Fitting a nanobody to a pomegranate-family enzyme

The target was a (+)-neomenthol dehydrogenase-like protein from Lythraceae, possibly a single domain of it: MAEASTILTAQRYAVVTGANKGVGFEICRLLYMKGVTVILTSRDEKKGLEAVCRLKEELSQQGSASLAGVGEVLFHQLEVTDSASIGSLVEFIESQYGKLDILVNNAGISGIVMDGNAFRRAVERAGGWVSLLTIYPLL

The starting nanobody, numbered straight along its chain rather than by an antibody scheme, was: QVQLVETGGGLVQPGGSLRLSCTASGFIFSLYRMTWYRQAPGKQRELVAVIRSDGSNTNYTDSVRGRFTISRDNTKNMVYLQMNSLKPEDTAVYYCNVGGGTSWGQGTQVTVSS

Predicted structure:
């Protein structure tokens, strides 16, 4: 009882790069269905907000029961080639969660992936903890 | 297009209180977390407080915890920051944001001075 309740209330946090459409978008959906709090990222604010809106609409229509509603879908802007953009995300993760559990390093249409080890080091330098499984989707 | 309008700033003595308001448009407000940031002269913009889309969870930077309260009214597309026990170090321009977004309003100046 107490162990199951503790597990259900423990939050896991994921970042998905290039996530406003395509494979990254679908990975956000699947992670959310597993109860993960997912940071959906894209370089363009408008496209990212539209993606979160679309995902929430699709989830409300599906009625899937699993762990839906345990986590949350968030937007954060991310340009994977811009150190200031990366730094903004790192500071958000550290200040709000103190950790990141999953990085889905998805290239998206650009074909450009973030340096996952550099990202892990940046979170740790900011004072966060990274219990990380970096996942690269097949291209 | 995302638009954010901050109001409620002003000049206040140390120990005083202010309530900031933010009106948001250009997106479905109730779907997104909202944040307050602040930027003091010569400093980088820093995150102050975050509130979940449904208002069920809040978080604060350590320097304001216990003194500031973020809240929202999804029926009015408003987010608020109640600031109590103000200190000179709270002097800054305050901005609301759609959590990690790149659209900013003009901000509202808060000045804490004796």
């Amino acid at each position: 009882m107490a162990e199951a309740s503790t597990i259900l209330t423990a939050q896991r946090y994921a970042v998905v790069t290039g996530a406003n459409k395509g494979v990254g978008f679908e990975i956000c959906r699947l992670l959310y269905m597993k109860g993960v709090t997912v940071i959906l990222t894209s370089r363009d604010e408008k496209k990212g907000l539209e993606a979160v809106c679309r995902l929430k609409e699709e989830l409300s229509q599906q009625g899937s029961a699993s762990l839906a509603g345990v986590g949350e879908v968030l937007f954060h802007q991310l340009e994977v080639t811009d150190s200031a953009s990366i730094g903004s995300l790192v500071e958000f993760i550290e200040s709000q969660y103190g950790k990141l559990d999953i990085l889905v390093n998805n290239a998206g249409i650009s074909g450009i992936v973030m340096d996952g080890n550099a990202f892990r080091r940046a979170v740790e330098r900011a004072g966060g903890w990274v219990s990380l499984l970096t996942i690269y989707p097949l291209l | 297009q995302v638009q954010l309008v901050e109001t409620g700033g002003g000049l206040v003595q140390p120990g005083g209180s202010l309530r900031l308001s933010c009106t948001a448009s250009g997106f479905i407000f109730s779907l997104y977390r909202m944040t307050w940031y602040r930027q003091a002269p010569g400093k980088q913009r820093e995150l102050v407080a975050v509130i979940r889309s449904d208002g069920s969870n809040t978080n604060y930077t350590d320097s304001v915890r216990g003194r500031f309260t973020i809240s929202r009214d999804n029926t009015k597309n408003m987010v608020y920051l109640q600031m109590n026990s103000l200190k000179p170090e709270d002097t800054a321009v305050y901005y609301c944001n759609v959590g990690g977004g790149t659209s900013w309003g003009q901000g509202t100046q808060v000045t804490v001075s004796s």

All structures and outcomes here were predicted by computer, and none was measured.

The first variant changed the nanobody's arginine 33 to valine. This CDR1 arginine had rested against the target's Leu74 and Phe92 and hydrogen-bonded to the backbone of Phe75. The substitution was computed to be strongly unfavorable. No reliable binding pose emerged, suggesting that the starting design depended on the long, polar side chain.

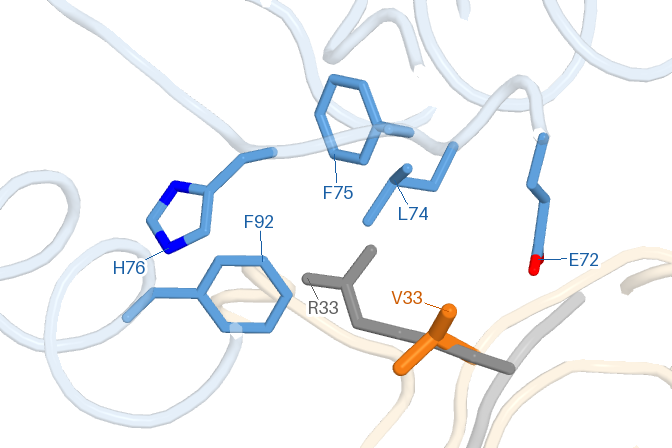
Arginine 33 to valine near the target's Leu74, Phe75 and Phe92, with the old side chain gray, the new one orange and target residues blue. The close-ups each come from a single predicted structure, whose polar contacts are dashed; only those that persist from model to model count as bonds in the text.

Next came tyrosine 32 to methionine, also in CDR1. The tyrosine had lain against Leu49 and Val52 on a target helix, with a hydrogen bond to the Leu49 backbone. This change was computed to be favorable and became the working design. Methionine gave up the hydrogen bond but touched Leu49, Val52 and Cys53, while the nanobody's Phe27 and Ile28 gained contacts on the same helix. A flexible, nonpolar chain probably fitted this greasy surface better than a rigid ring.

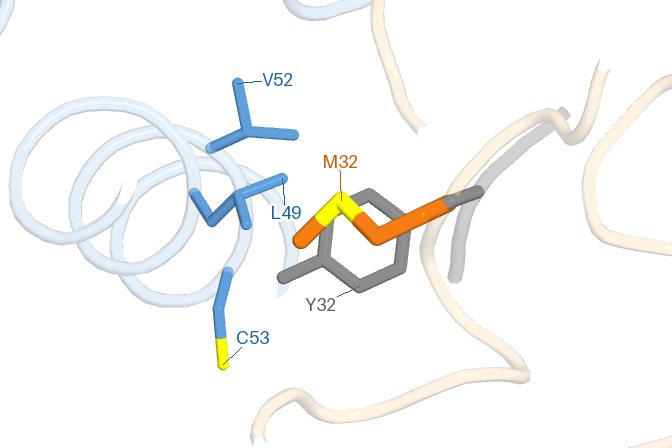
Tyrosine 32 to methionine, with the target's Leu49, Val52 and Cys53.

One variant combined phenylalanine 27 to arginine in CDR1 with valine 98 to isoleucine in CDR3. Both old residues had contacted the target's Leu49. Together, the substitutions were computed to be highly unfavorable. The pose shifted, with Arg27 forming a salt bridge to the target's Glu57 and Ile98 staying on Leu49. Losing the aromatic ring or crowding position 98 could each have been responsible.

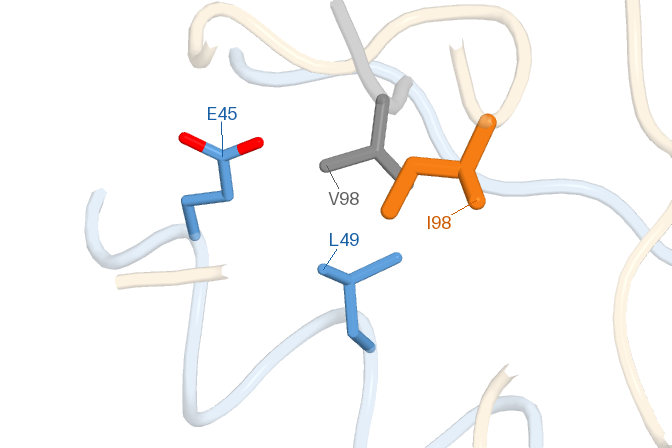
Valine 98 to isoleucine, with the target's Glu45 and Leu49.

Arginine 52 to lysine in CDR2 was paired with threonine 102 to valine in CDR3. The arginine had made a salt bridge with the target's Glu72, while the threonine had touched Gln77 and bonded through its backbone to Glu45. The pair was computed to be about neutral, so the working design stayed. Lys52 still touched Glu72 without the salt bridge, and Val102 kept the threonine's contacts and added packing on Glu45. Neither old side chain seemed essential here, although opposing effects might have cancelled.

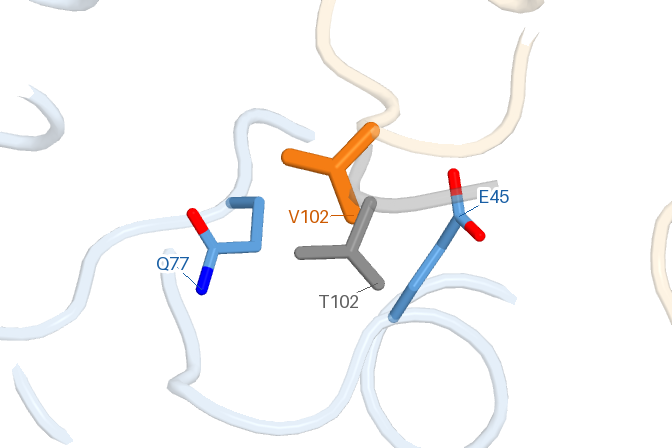
Threonine 102 to valine, with the target's Glu45 and Gln77.

Isoleucine 28 to alanine shortened a CDR1 side chain that sat against the target's Cys53. The result was computed to be favorable, and Ala28 joined Met32 in the working design. Alanine still reached Cys53. Elsewhere, the nanobody's Arg33 left the target's Phe92 and hydrogen-bonded to Gln96 and Tyr97, and Arg52 gained a bond to the target's Gly71 backbone. The smaller residue may have let the loops settle differently.

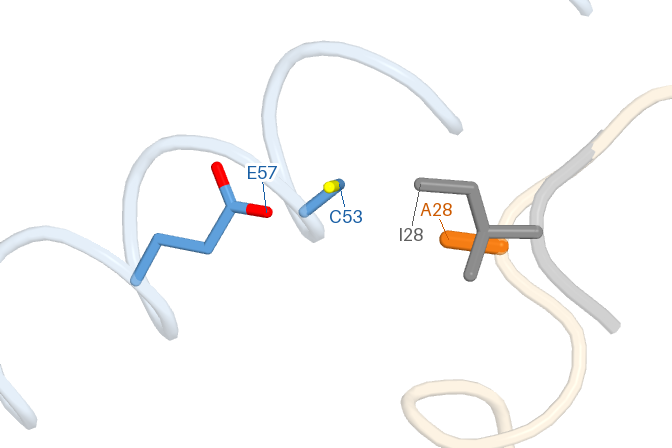
Isoleucine 28 to alanine, with the target's Cys53 and Glu57.

Further along CDR1, leucine 31 to isoleucine altered a residue that leaned on the target's Cys53 and Lys56 and made a backbone hydrogen bond to Lys56. This swap was computed to be unfavorable. Isoleucine made the same contacts, so they did not explain the result, though branching closer to the backbone may have suited the loop less well.

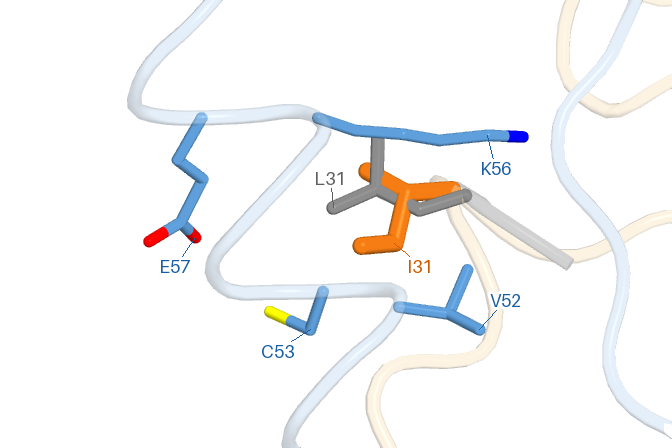
Leucine 31 to isoleucine, with the target's Val52, Cys53, Lys56 and Glu57.

Valine 98 to lysine put a long, charged side chain where the nanobody had met the target's Leu49. It was computed to be very unfavorable, and the model could no longer place the nanobody with confidence. A charge is costly to bury against a leucine, and the extra length may also have been hard to accommodate.

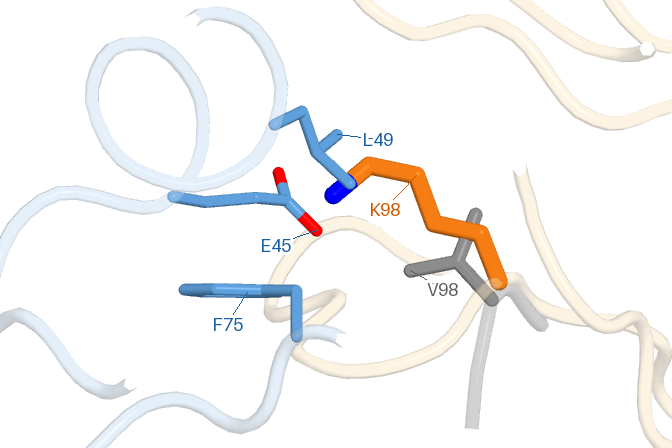
Valine 98 to lysine, laid onto the earlier design's pose, with the target's Glu45, Leu49 and Phe75.

In CDR2, asparagine 59 to glutamine lengthened a residue that by then only grazed the target's Gln96. The effect was computed to be essentially neutral, and the substitution was not kept. Glutamine found no consistent partner on the target, which suggested that this position contributed little in that design.

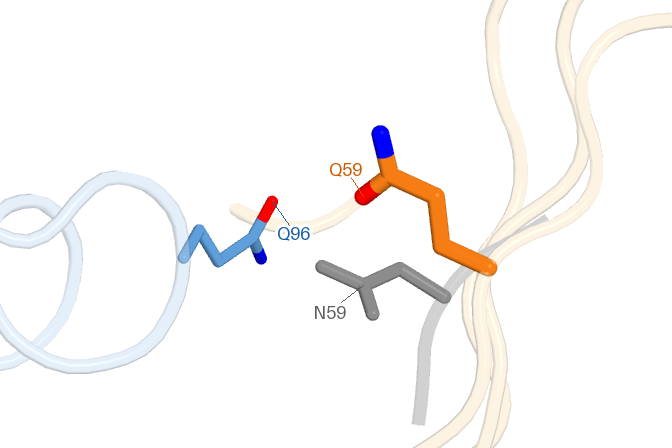
Asparagine 59 to glutamine, with the target's Gln96.

Phenylalanine 27 to isoleucine replaced the CDR1 ring resting on the target's Leu49 with a smaller nonpolar group. The change was computed to be strongly unfavorable. Isoleucine only brushed Leu49. As with the earlier arginine, the missing ring may have mattered, either for reaching the helix or for supporting the shape of the loop.

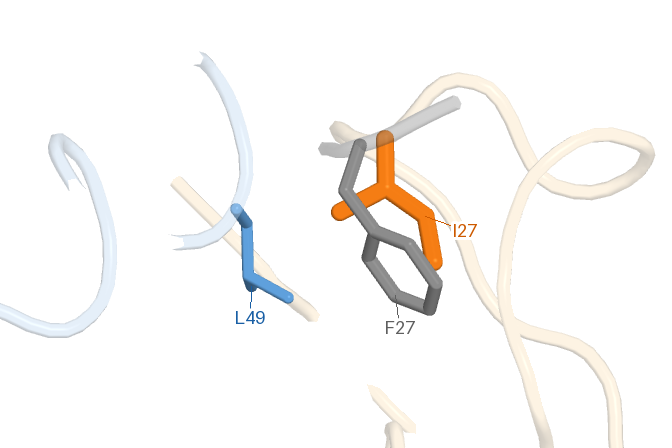
Phenylalanine 27 to isoleucine, with the target's Leu49.

Another variant combined alanine 28 to isoleucine with arginine 33 to valine. Ala28 had touched the target's Cys53. Arg33 had lain against Glu72 and Leu74, forming a salt bridge to Glu72 and hydrogen bonds to Gln96 and Tyr97. The combination was computed to be favorable and became the working design, carrying Met32 and Val33 with the original Ile28 restored. Ile28 met Cys53, and Val33 sat on Glu72 and Leu74. The nanobody's Val50 gained contact with the target's Phe92 and Arg52 bonded to the Gly69 backbone, while Phe27 left Leu49.

This design differed from the first variant only by Met32, so the effect of valine depended on its neighbor. It also outranked the earlier design that had Ile28, Met32 and Arg33, from which it differed only by Val33. With methionine in place, a compact side chain may have let the nanobody sit closer to the target's strand.

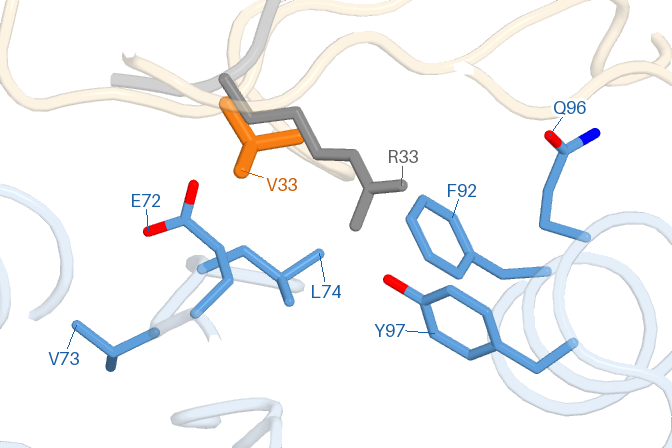
Arginine 33 to valine, with the target's Glu72, Leu74, Phe92, Gln96 and Tyr97.

Arginine 52 to aspartate was then tried alongside glycine 100 to lysine. The CDR2 arginine had touched the target's Glu72 and hydrogen-bonded to the backbone of Gly69, Val70 and Gly71. The CDR3 glycine had made backbone-to-backbone bonds with Phe75 and Gln77. This pairing was computed to be highly unfavorable and yielded no dependable pose. Aspartate could have repelled Glu72, and lysine could have obstructed the backbone pairing, but their effects could not be separated.

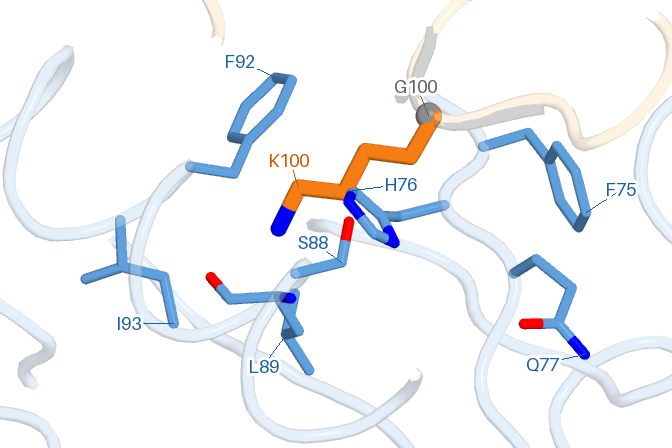
Glycine 100 to lysine, laid onto the earlier design's pose, with the target's Phe75, His76, Gln77 and Phe92.

Valine 98 to threonine exchanged a methyl group for a hydroxyl in the CDR3 residue facing the target's Leu49. The outcome was computed to be very unfavorable, with no trustworthy pose. Because threonine is nearly the same shape as valine, polarity was the likely problem.

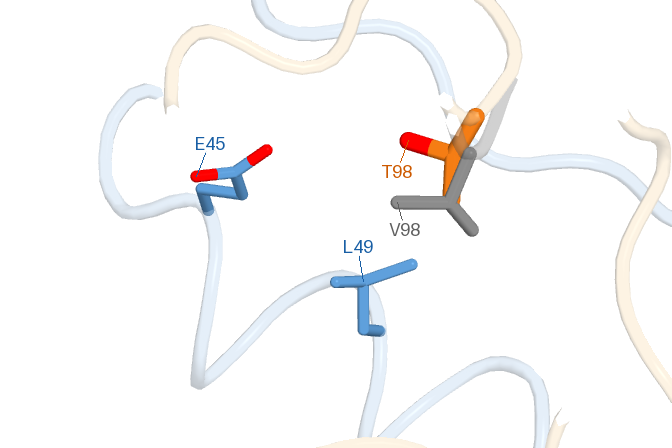
Valine 98 to threonine, with the target's Glu45 and Leu49.

Next door, glycine 99 to alanine added a methyl group where CDR3 lightly touched the target's Phe75 and Phe92. The addition was computed to be strongly unfavorable. Alanine made only glancing contact with Leu74, Phe75, His76 and Phe92, and the nanobody's Gly100 lost its backbone bond to Phe75. Even one methyl may have pushed the loop off the strand or restricted its bend.

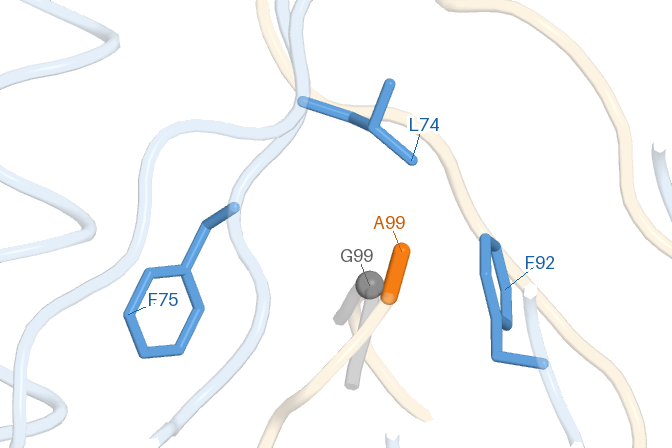
Glycine 99 to alanine, with the target's Leu74, Phe75 and Phe92.

Valine 50 to leucine enlarged a CDR2 residue nestled against the target's Phe92 and Gln96. It was computed to be roughly neutral and was not carried forward. Leucine kept both contacts and added a backbone hydrogen bond to Gln96, while the framework residues Leu47 and Tyr60 lost backbone bonds to the target's Glu91 and Gln96, respectively. The gains and losses plausibly balanced.

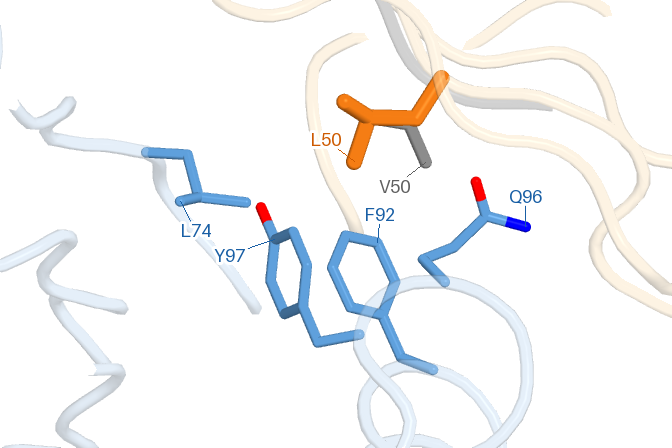
Valine 50 to leucine, with the target's Leu74, Phe92, Gln96 and Tyr97.

Valine 98 to phenylalanine brought an aromatic ring to the nanobody's contact with the target's Leu49. This substitution was computed to be highly unfavorable, and no convincing pose formed. Taken with the lysine and threonine results, it suggested that the site needed a side chain that was both small and nonpolar.

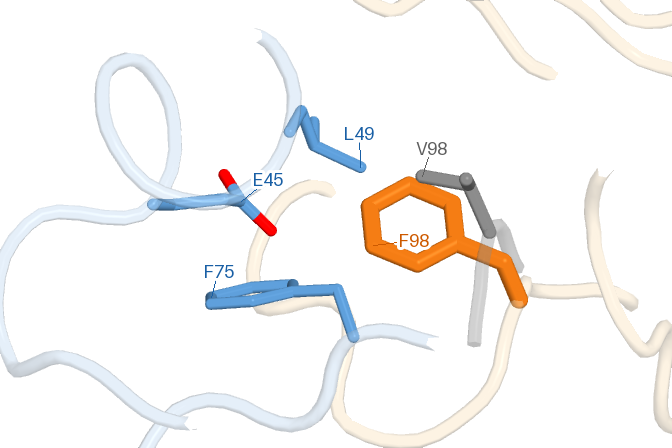
Valine 98 to phenylalanine, with the target's Glu45, Leu49 and Phe75.

The best design overall differed from the start only by tyrosine 32 to methionine and arginine 33 to valine. It was computed to be far more favorable than the starting nanobody, with a confidently predicted interface. Its sequence was: QVQLVETGGGLVQPGGSLRLSCTASGFIFSLMVMTWYRQAPGKQRELVAVIRSDGSNTNYTDSVRGRFTISRDNTKNMVYLQMNSLKPEDTAVYYCNVGGGTSWGQGTQVTVSS

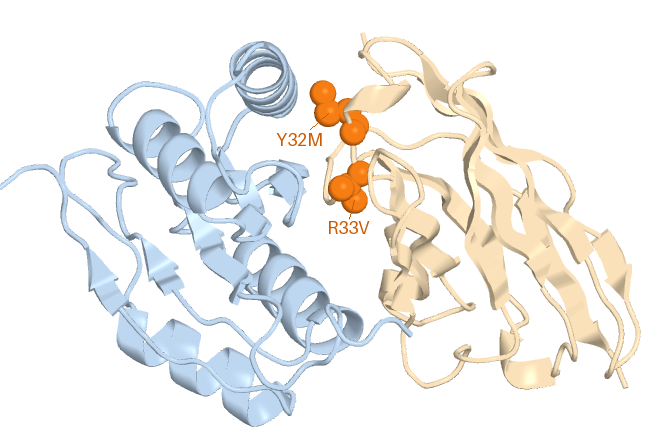
The final complex, with the target pale blue, the nanobody pale orange and the side chains that differ from the start as orange spheres.

For this target, the predictions favor well-fitted nonpolar side chains on the helix bearing Leu49, Val52 and Cys53: flexible Met32, Leu31 rather than isoleucine, and compact Val98. They favor Val33 against the target's Glu72 and Leu74, but only alongside Met32, and they favor keeping Phe27 even though its direct contact was lost. Glycines at 99 and 100 appear to let CDR3 pair with the backbone of the target's Phe75 and Gln77, while the nanobody's Thr102 and Ser103 bond to Glu45. In CDR2, the modelled interface uses a positive residue at 52 near the target's Glu72 and a valine or leucine at 50 against Phe92 and Gln96. Positions 28, 59 and 102 look more forgiving. The predictions argue against polarity or bulk at 98, even a methyl at 99, removing the ring at 27, and combining an acid at 52 with lysine at 100.